The target was the thiamine monophosphate synthase ThiE.

Target sequence: MFYMITPFVKPSDTVIQSIVDVEALVDGVILRLDAYDDALDVFIIQLKRHIDPSKIIVHDAPYLMMKHGLTRIHFKERASDAIAFKQQHPEFRVGMSVHSKESVHRIDGVLDYCIFGHVFPTPSKPGLTPQSAPVIDTVLSYDIPIVAIGGIDEHTIHQLDTRFSGFSGIRLFQHKAHLEYVQKEWLLRNSMS

Starting binder sequence: LLEKIKERYSEEDARLNLPFFLIFAAASGIDVDAKSDDELLEIFLEYKEDRRNPYSYGDGLHD

This is the structural model for those sequences.
């Protein structure tokens, strides 16, 4: 499972092109943009003309998913909200951000996936400690698909636990050839495990 | 509450947002029956603004 996350910038044709460039390499794109609903409406309408709409994942905005006839949503780490939504709409794919084993425990057997992080040191979180190996081992014991985030690149991919269902990121997904290399290394490691 | 939301949003957007706001409110332990429509509108506007904040608790989508 490979999930692109948009950079937190204003919607533009440049953002659409960045998604188009890597569409064939990703299982979904999480729309996390610096925009109000009106600009997001325009952007989603435009994006649907360029990519498979089933790859569009709205971020923490169930009304936008319904308005645009989309089927996938990613929640912030609000388990009660995400669980309530999934229970009322079992037909949709629902994911959530997680930072603890307690959050994974609550959503296991309920949600469709989660994004767990940060798993490696990253410039985006300077001086913050990554998730510990014991916590990672515990969260990977649950059946729910767990997608890794944070500090994943051409170096750290060799250390990523093969029990993760895949990975996500922002900057890695902006460079097609680089993403292809990292995905190849990941898929080779997984075929040997 | 719907009529107050319709003062700020289109009728379509107001009708789409209200059920999901009520799910959020219940999940957050907010007693909607104990609050005026003006109080609920304020909570609704904060709910909408928090969604746009990449630094809010629980976002988790950082590189």

All structures and binding differences described here came from computational prediction, and none was measured.

The first mutant carried Tyr57→Ser, in a binder loop where the tyrosine had only grazed target Lys76 and Glu77. It was predicted to bind about as strongly as the starting design, which was retained. The backbone of Ser57 formed a hydrogen bond to target Arg78, while binder Leu61 lost contact with target Ile115. The ring apparently contributed little in this setting.

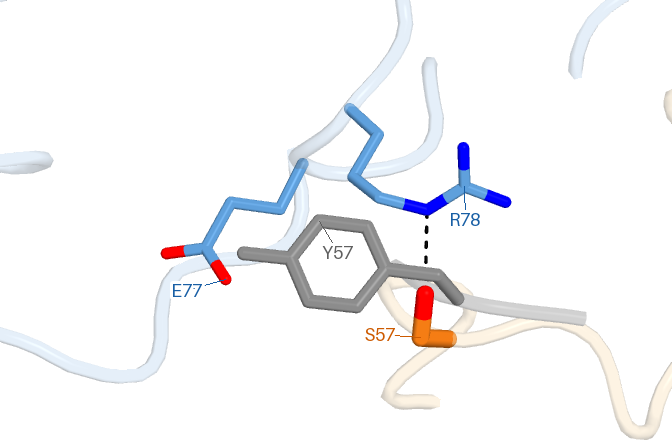
Binder Tyr57→Ser, with the old side chain in gray, the new one in orange, and target Glu77 and Arg78 in blue. Dashes in these pictures mark polar contacts in a single prediction; the discussion ignores those that don't recur across predictions.

Phe20→Met replaced a ring in the binder's second helix that lay against target Pro62, Tyr63, Met66 and Phe85. Set against the starting design, this mutant was a far weaker predicted binder. It could not be placed reliably on the target, but the largely hydrophobic patch may need a rigid aromatic ring more than a flexible chain.

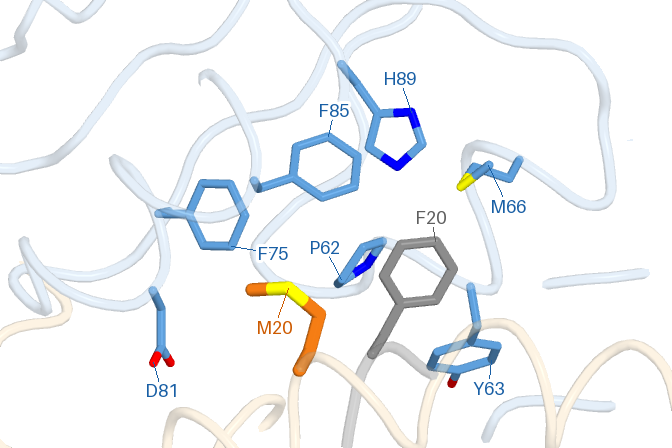
Binder Phe20→Met, with target Pro62, Tyr63, Met66 and Phe85.

Leu16→Val shortened a side chain on the same helix that rested on target Lys67. Computed affinity turned out much lower. No dependable binding arrangement emerged; valine's shorter reach and poorer fit within helices were both possible causes.

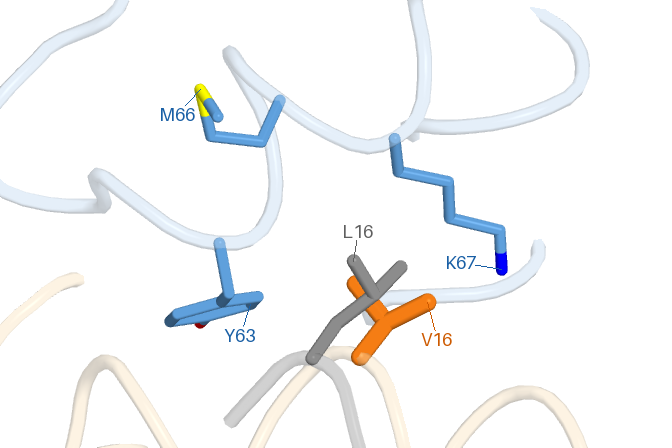
Binder Leu16→Val, with target Tyr63, Met66 and Lys67.

Phe20→Arg and Phe24→Arg were evaluated together, replacing the binder ring on the hydrophobic patch and another that lightly touched target Asp81. This mutant was predicted to bind far more weakly than the starting design. Its position on the target was uncertain. A charge in the patch was plausibly costly, although the two changes were not separated.

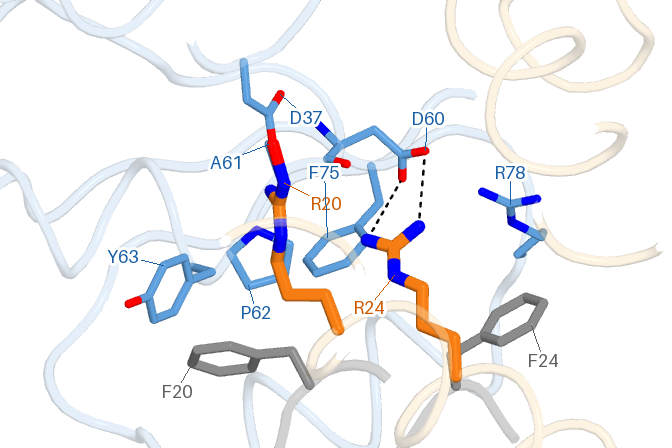
Binder Phe20→Arg and Phe24→Arg, with target Pro62, Tyr63, Phe75 and Arg78.

Phe24→Val altered only the binder ring beside target Asp81. Relative to the starting design, the mutant was modelled as a much weaker binder. It had no well-defined placement, and the ring's slight original contact did not explain so large a loss.

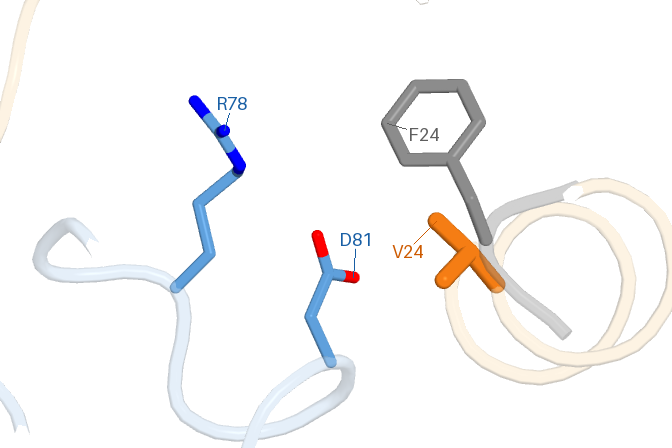
Binder Phe24→Val, with target Arg78 and Asp81.

Lys48→Phe and Asp50→Arg were combined in the binder's third helix. The lysine had formed a salt bridge with target Asp37 and a hydrogen bond to Tyr63; the aspartate had paired with target Arg78 and bonded through its backbone to Lys76. Expected affinity fell sharply. The complex could not be modelled with confidence, possibly because the changes together removed complementary charges and brought a positive group toward basic target residues.

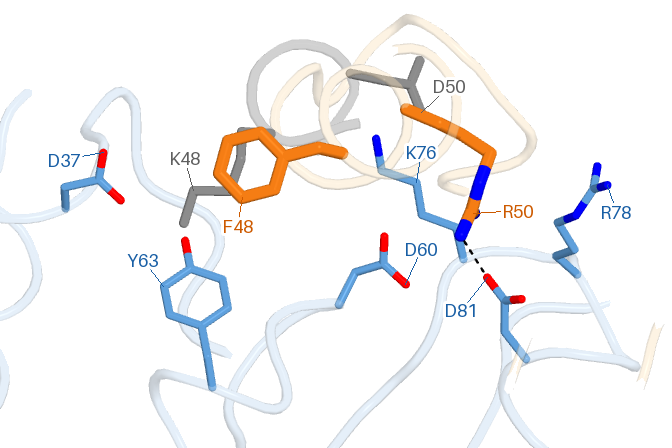
Binder Lys48→Phe and Asp50→Arg, with target Asp37, Tyr63, Lys76 and Arg78.

Asn17→Leu, at a second-helix position touching target Tyr63, was evaluated with Tyr57→Ser, near target Lys76 and Glu77. Predicted binding was about as strong as that of the starting design, which remained the best design so far. Leu17 kept the contact with target Tyr63, Ser57 found no consistent partner, and binder Phe24 settled against target Asp81. Added hydrophobicity at position 17 seemed to offer little in this combination.

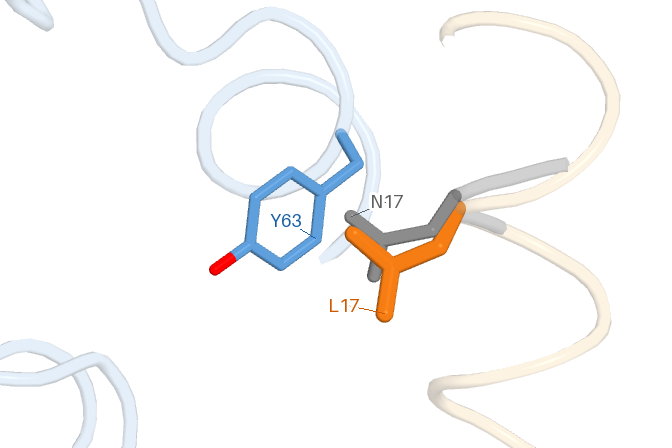
Binder Asn17→Leu, with target Tyr63.

Gly60→Asp and His62→Asp altered the binder's C-terminal loop. The glycine had skimmed target Ser97, His99 and Ile149, while the histidine had hydrogen-bonded to target Arg32 and leaned on Lys125. This mutant was a stronger predicted binder than the starting design, and both changes were carried forward. Binder Asp60 hydrogen-bonded to target His59, Ser97 and the Glu77 backbone, and touched Lys76. Binder Asp62 formed a salt bridge with target Lys125 and hydrogen bonds to His99 and the backbones of His118 and Gly150. The second helix also gained contacts, although others were lost, including the salt bridge from binder Asp50 to target Arg78. Carboxylates probably suited this polar, basic region, but neither change could be credited alone.

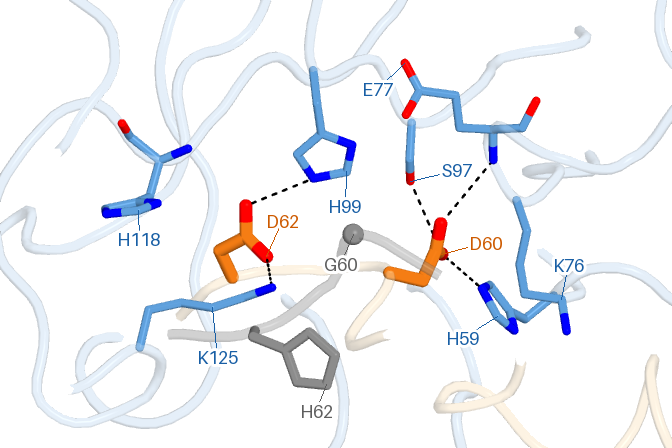
Binder Gly60→Asp and His62→Asp, with target His59, Ser97, His99 and Lys125.

Asp59→Gln neutralized a binder loop residue that now lay against target Lys125. Modelled affinity was essentially unchanged from the best design so far, and the change was not kept. Gln59 touched target His99 instead, and binder Asp60 gained a salt bridge with target Arg32, perhaps compensating for the charge removed.

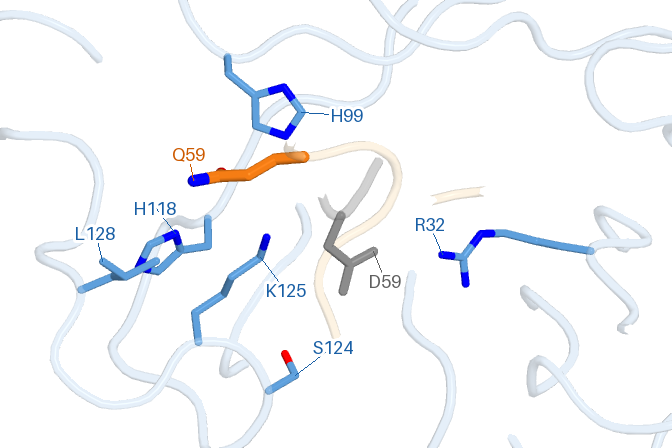
Binder Asp59→Gln, with target Arg32, His99 and Lys125.

Phe24→Lys was evaluated with the binder's ring now resting on target Asp81. The mutant was expected to bind far more weakly than the best design so far. Despite the possibility of a salt bridge, no reliable complex was obtained. Together with the valine and arginine mutants, this suggested that the ring's shape, or its support of the binder's fold, mattered more than charge pairing.

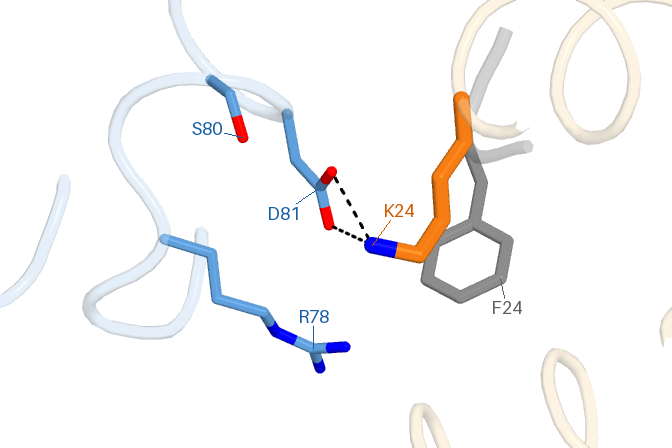
Binder Phe24→Lys, with target Arg78, Ser80 and Asp81.

Ile23→Lys and Tyr57→Arg replaced a second-helix residue lying on target Ala84 and Gln88 and a loop residue now against target Arg78. Compared with the best design so far, this was a far weaker binder in the prediction. Lys23 hydrogen-bonded to target Gln88, but Arg57 made only glancing contact, and binder Phe24 and Ala27 lost their packing around target Ser80 and Asp81. A loosened helix and extra positive charge near target Lys76 and Arg78 may both have contributed.

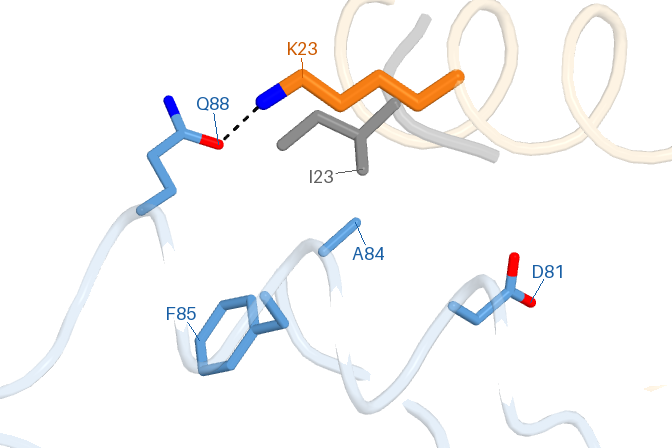
Binder Ile23→Lys, with target Asp81, Ala84, Phe85 and Gln88.

Asp13→Trp removed a second-helix carboxylate that paired with target Lys67 but also sat near the like charge of target Asp41. Predicted affinity turned out much lower. Trp13 lay against target Tyr63, a contact that apparently could not replace the salt bridge, even with the repulsion relieved.

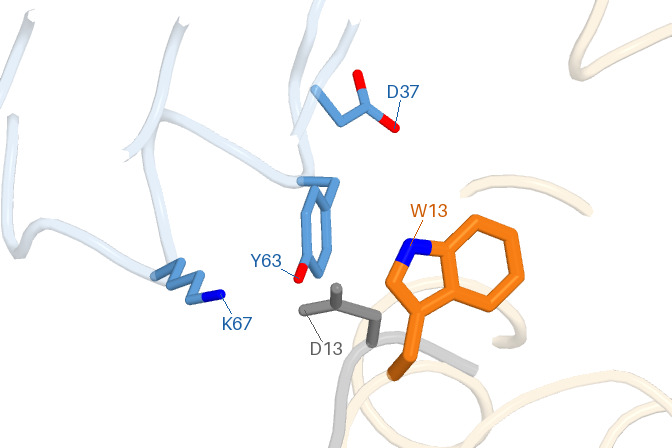
Binder Asp13→Trp, with target Asp37, Tyr63 and Lys67.

Glu12→Arg and Tyr55→Phe were evaluated together. The binder's glutamate, in the second helix, had brushed target Lys67, and its loop tyrosine had rested on target Phe8. The mutant was computed to bind more weakly than the best design so far. Arg12 touched target Lys67 and hydrogen-bonded to its backbone, while Phe55 preserved the ring contact. These contacts did not account for the decline.

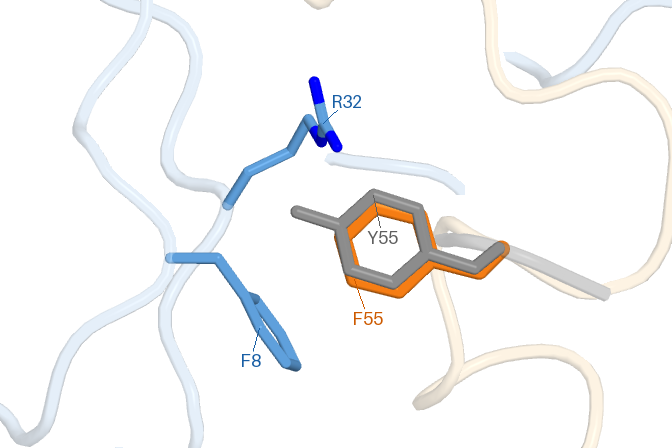
Binder Tyr55→Phe, with target Phe8 and Arg32.

Asn17→Tyr enlarged the binder residue adjoining target Tyr63. Set against the best design so far, the mutant was a stronger predicted binder, and the change was kept. Tyr17 maintained that contact and hydrogen-bonded to target Asp37. Binder Tyr47 also met target Tyr63, and binder Arg51 bonded to the backbone of target Asp60. Since the earlier leucine-containing mutant had brought no gain, tyrosine's longer reach and polar aromatic character may have been responsible.

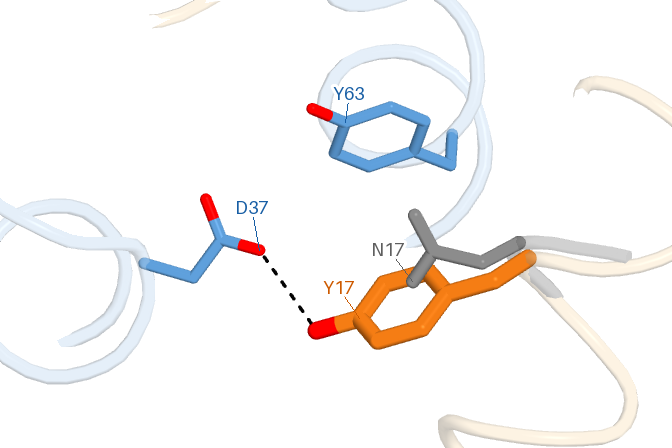
Binder Asn17→Tyr, with target Asp37 and Tyr63.

Leu61→Phe changed the binder loop residue seated among target Ile5, Arg32, His74, Ile115 and Ile149. Computed affinity stayed about the same, and leucine was retained. Phe61 added contacts with target Ile30 and His59 but lost Ile115, suggesting that the pocket accepted either hydrophobic side chain without rewarding extra bulk.

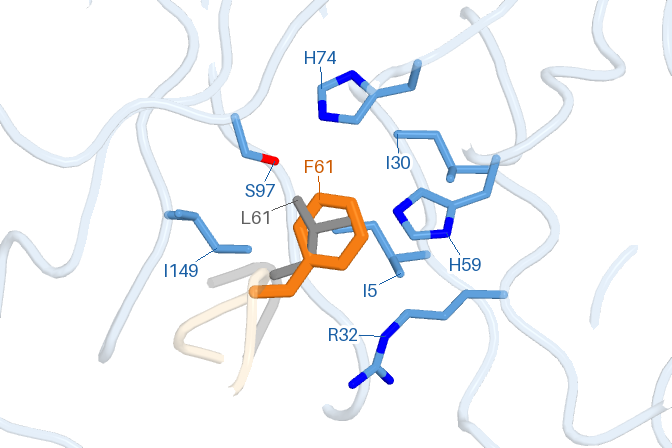
Binder Leu61→Phe, with target Ile5, Ile30, His59, His74 and Ile149.

Arg52→Gln was evaluated in the binder's third helix, where the arginine had formed a salt bridge with target Asp34 and touched Ala35 and Tyr36. This mutant was predicted to bind more strongly and became the best design so far. Gln52 kept only the contact with target Tyr36. However, binder Glu49 gained a hydrogen bond to that tyrosine, binder Asp50 paired again with target Arg78, and binder Arg51 reached target Tyr63. The smaller residue may have let the helix seat better, outweighing losses that included the bond from binder Tyr17 to target Asp37.

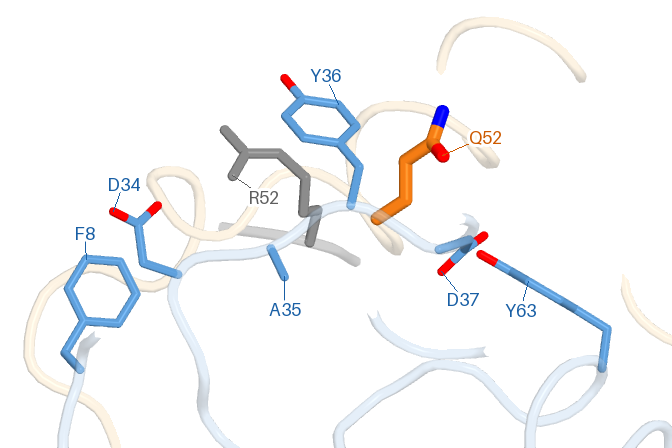
Binder Arg52→Gln, with target Asp34, Ala35, Tyr36 and Tyr63.

Asp50→Glu and Gln52→Met altered the same helix. The aspartate, although near target Asp60, had formed salt bridges with target Lys76 and Arg78, and the glutamine had lain on target Tyr36. Against the best design so far, the mutant was modelled as a far weaker binder. Glu50 kept only a backbone hydrogen bond to target Lys76, while Met52 touched target Tyr36 and Tyr63, and binder Arg51 and Pro54 lost contacts. The longer acid may have misplaced its charge, or methionine may have displaced its neighbors.

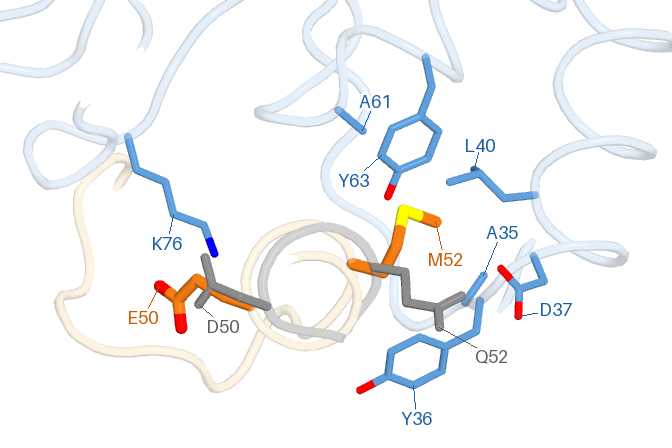
Binder Asp50→Glu and Gln52→Met, with target Tyr36, Tyr63 and Lys76.

Asn53→Val replaced a binder loop amide that lay against target Tyr36 and hydrogen-bonded to it. Expected affinity turned out lower. Val53 had no persistent partner, and binder Glu49, Asp50 and Pro54 lost interactions with target Tyr36, Arg78 and Asp34, respectively. The asparagine probably helped to position this whole segment.

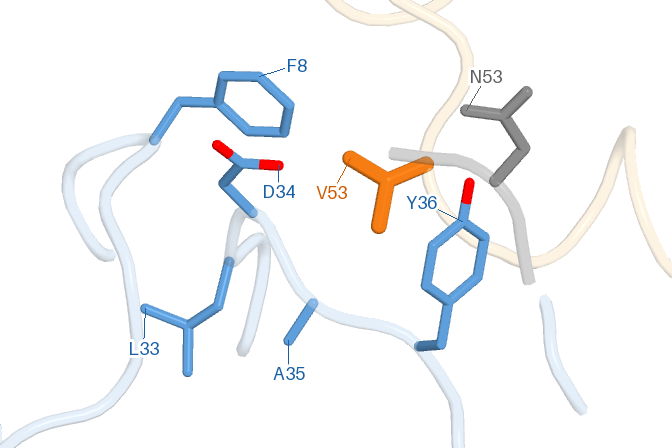
Binder Asn53→Val, with target Phe8, Asp34, Ala35 and Tyr36.

The best design overall combined Asn17→Tyr, Arg52→Gln, Gly60→Asp and His62→Asp. It was predicted to bind far more strongly than the starting design, and its interface was modelled with confidence.

Final binder sequence: LLEKIKERYSEEDARLYLPFFLIFAAASGIDVDAKSDDELLEIFLEYKEDRQNPYSYGDDLDD

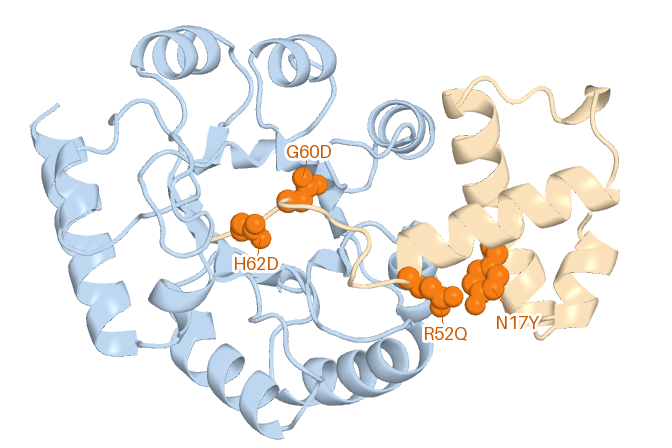
The final complex, with the target in pale blue, the binder in pale orange, and side chains differing from the start as orange spheres.

The predictions favored a binder whose second helix presented large hydrophobic or aromatic side chains: Leu16, Tyr17 and Phe20 around target Tyr63, and Ile23 and Phe24 by target Ala84 and Asp81. They also favored keeping complementary charges, with binder Asp13 facing target Lys67 and, on the evidence of paired changes, Lys48 facing target Asp37 and Asp50 facing target Lys76 and Arg78. Neutral amides at binder positions 52 and 53 suited target Tyr36. In the binder's terminal loop, the preferred arrangement was a pocket-filling leucine or phenylalanine at 61 between aspartates at 60 and 62. In the final model, binder Asp62 paired with target Arg32 and the unvaried Asp63 with target Arg171.

Binder positions 57 and 59 tolerated serine and glutamine, respectively. The changes to avoid, according to the predictions, were removing the rings at 20 or 24, shortening Leu16, exchanging Asp13 or Asn53 for hydrophobic residues, and placing positive charges on the second helix's hydrophobic face.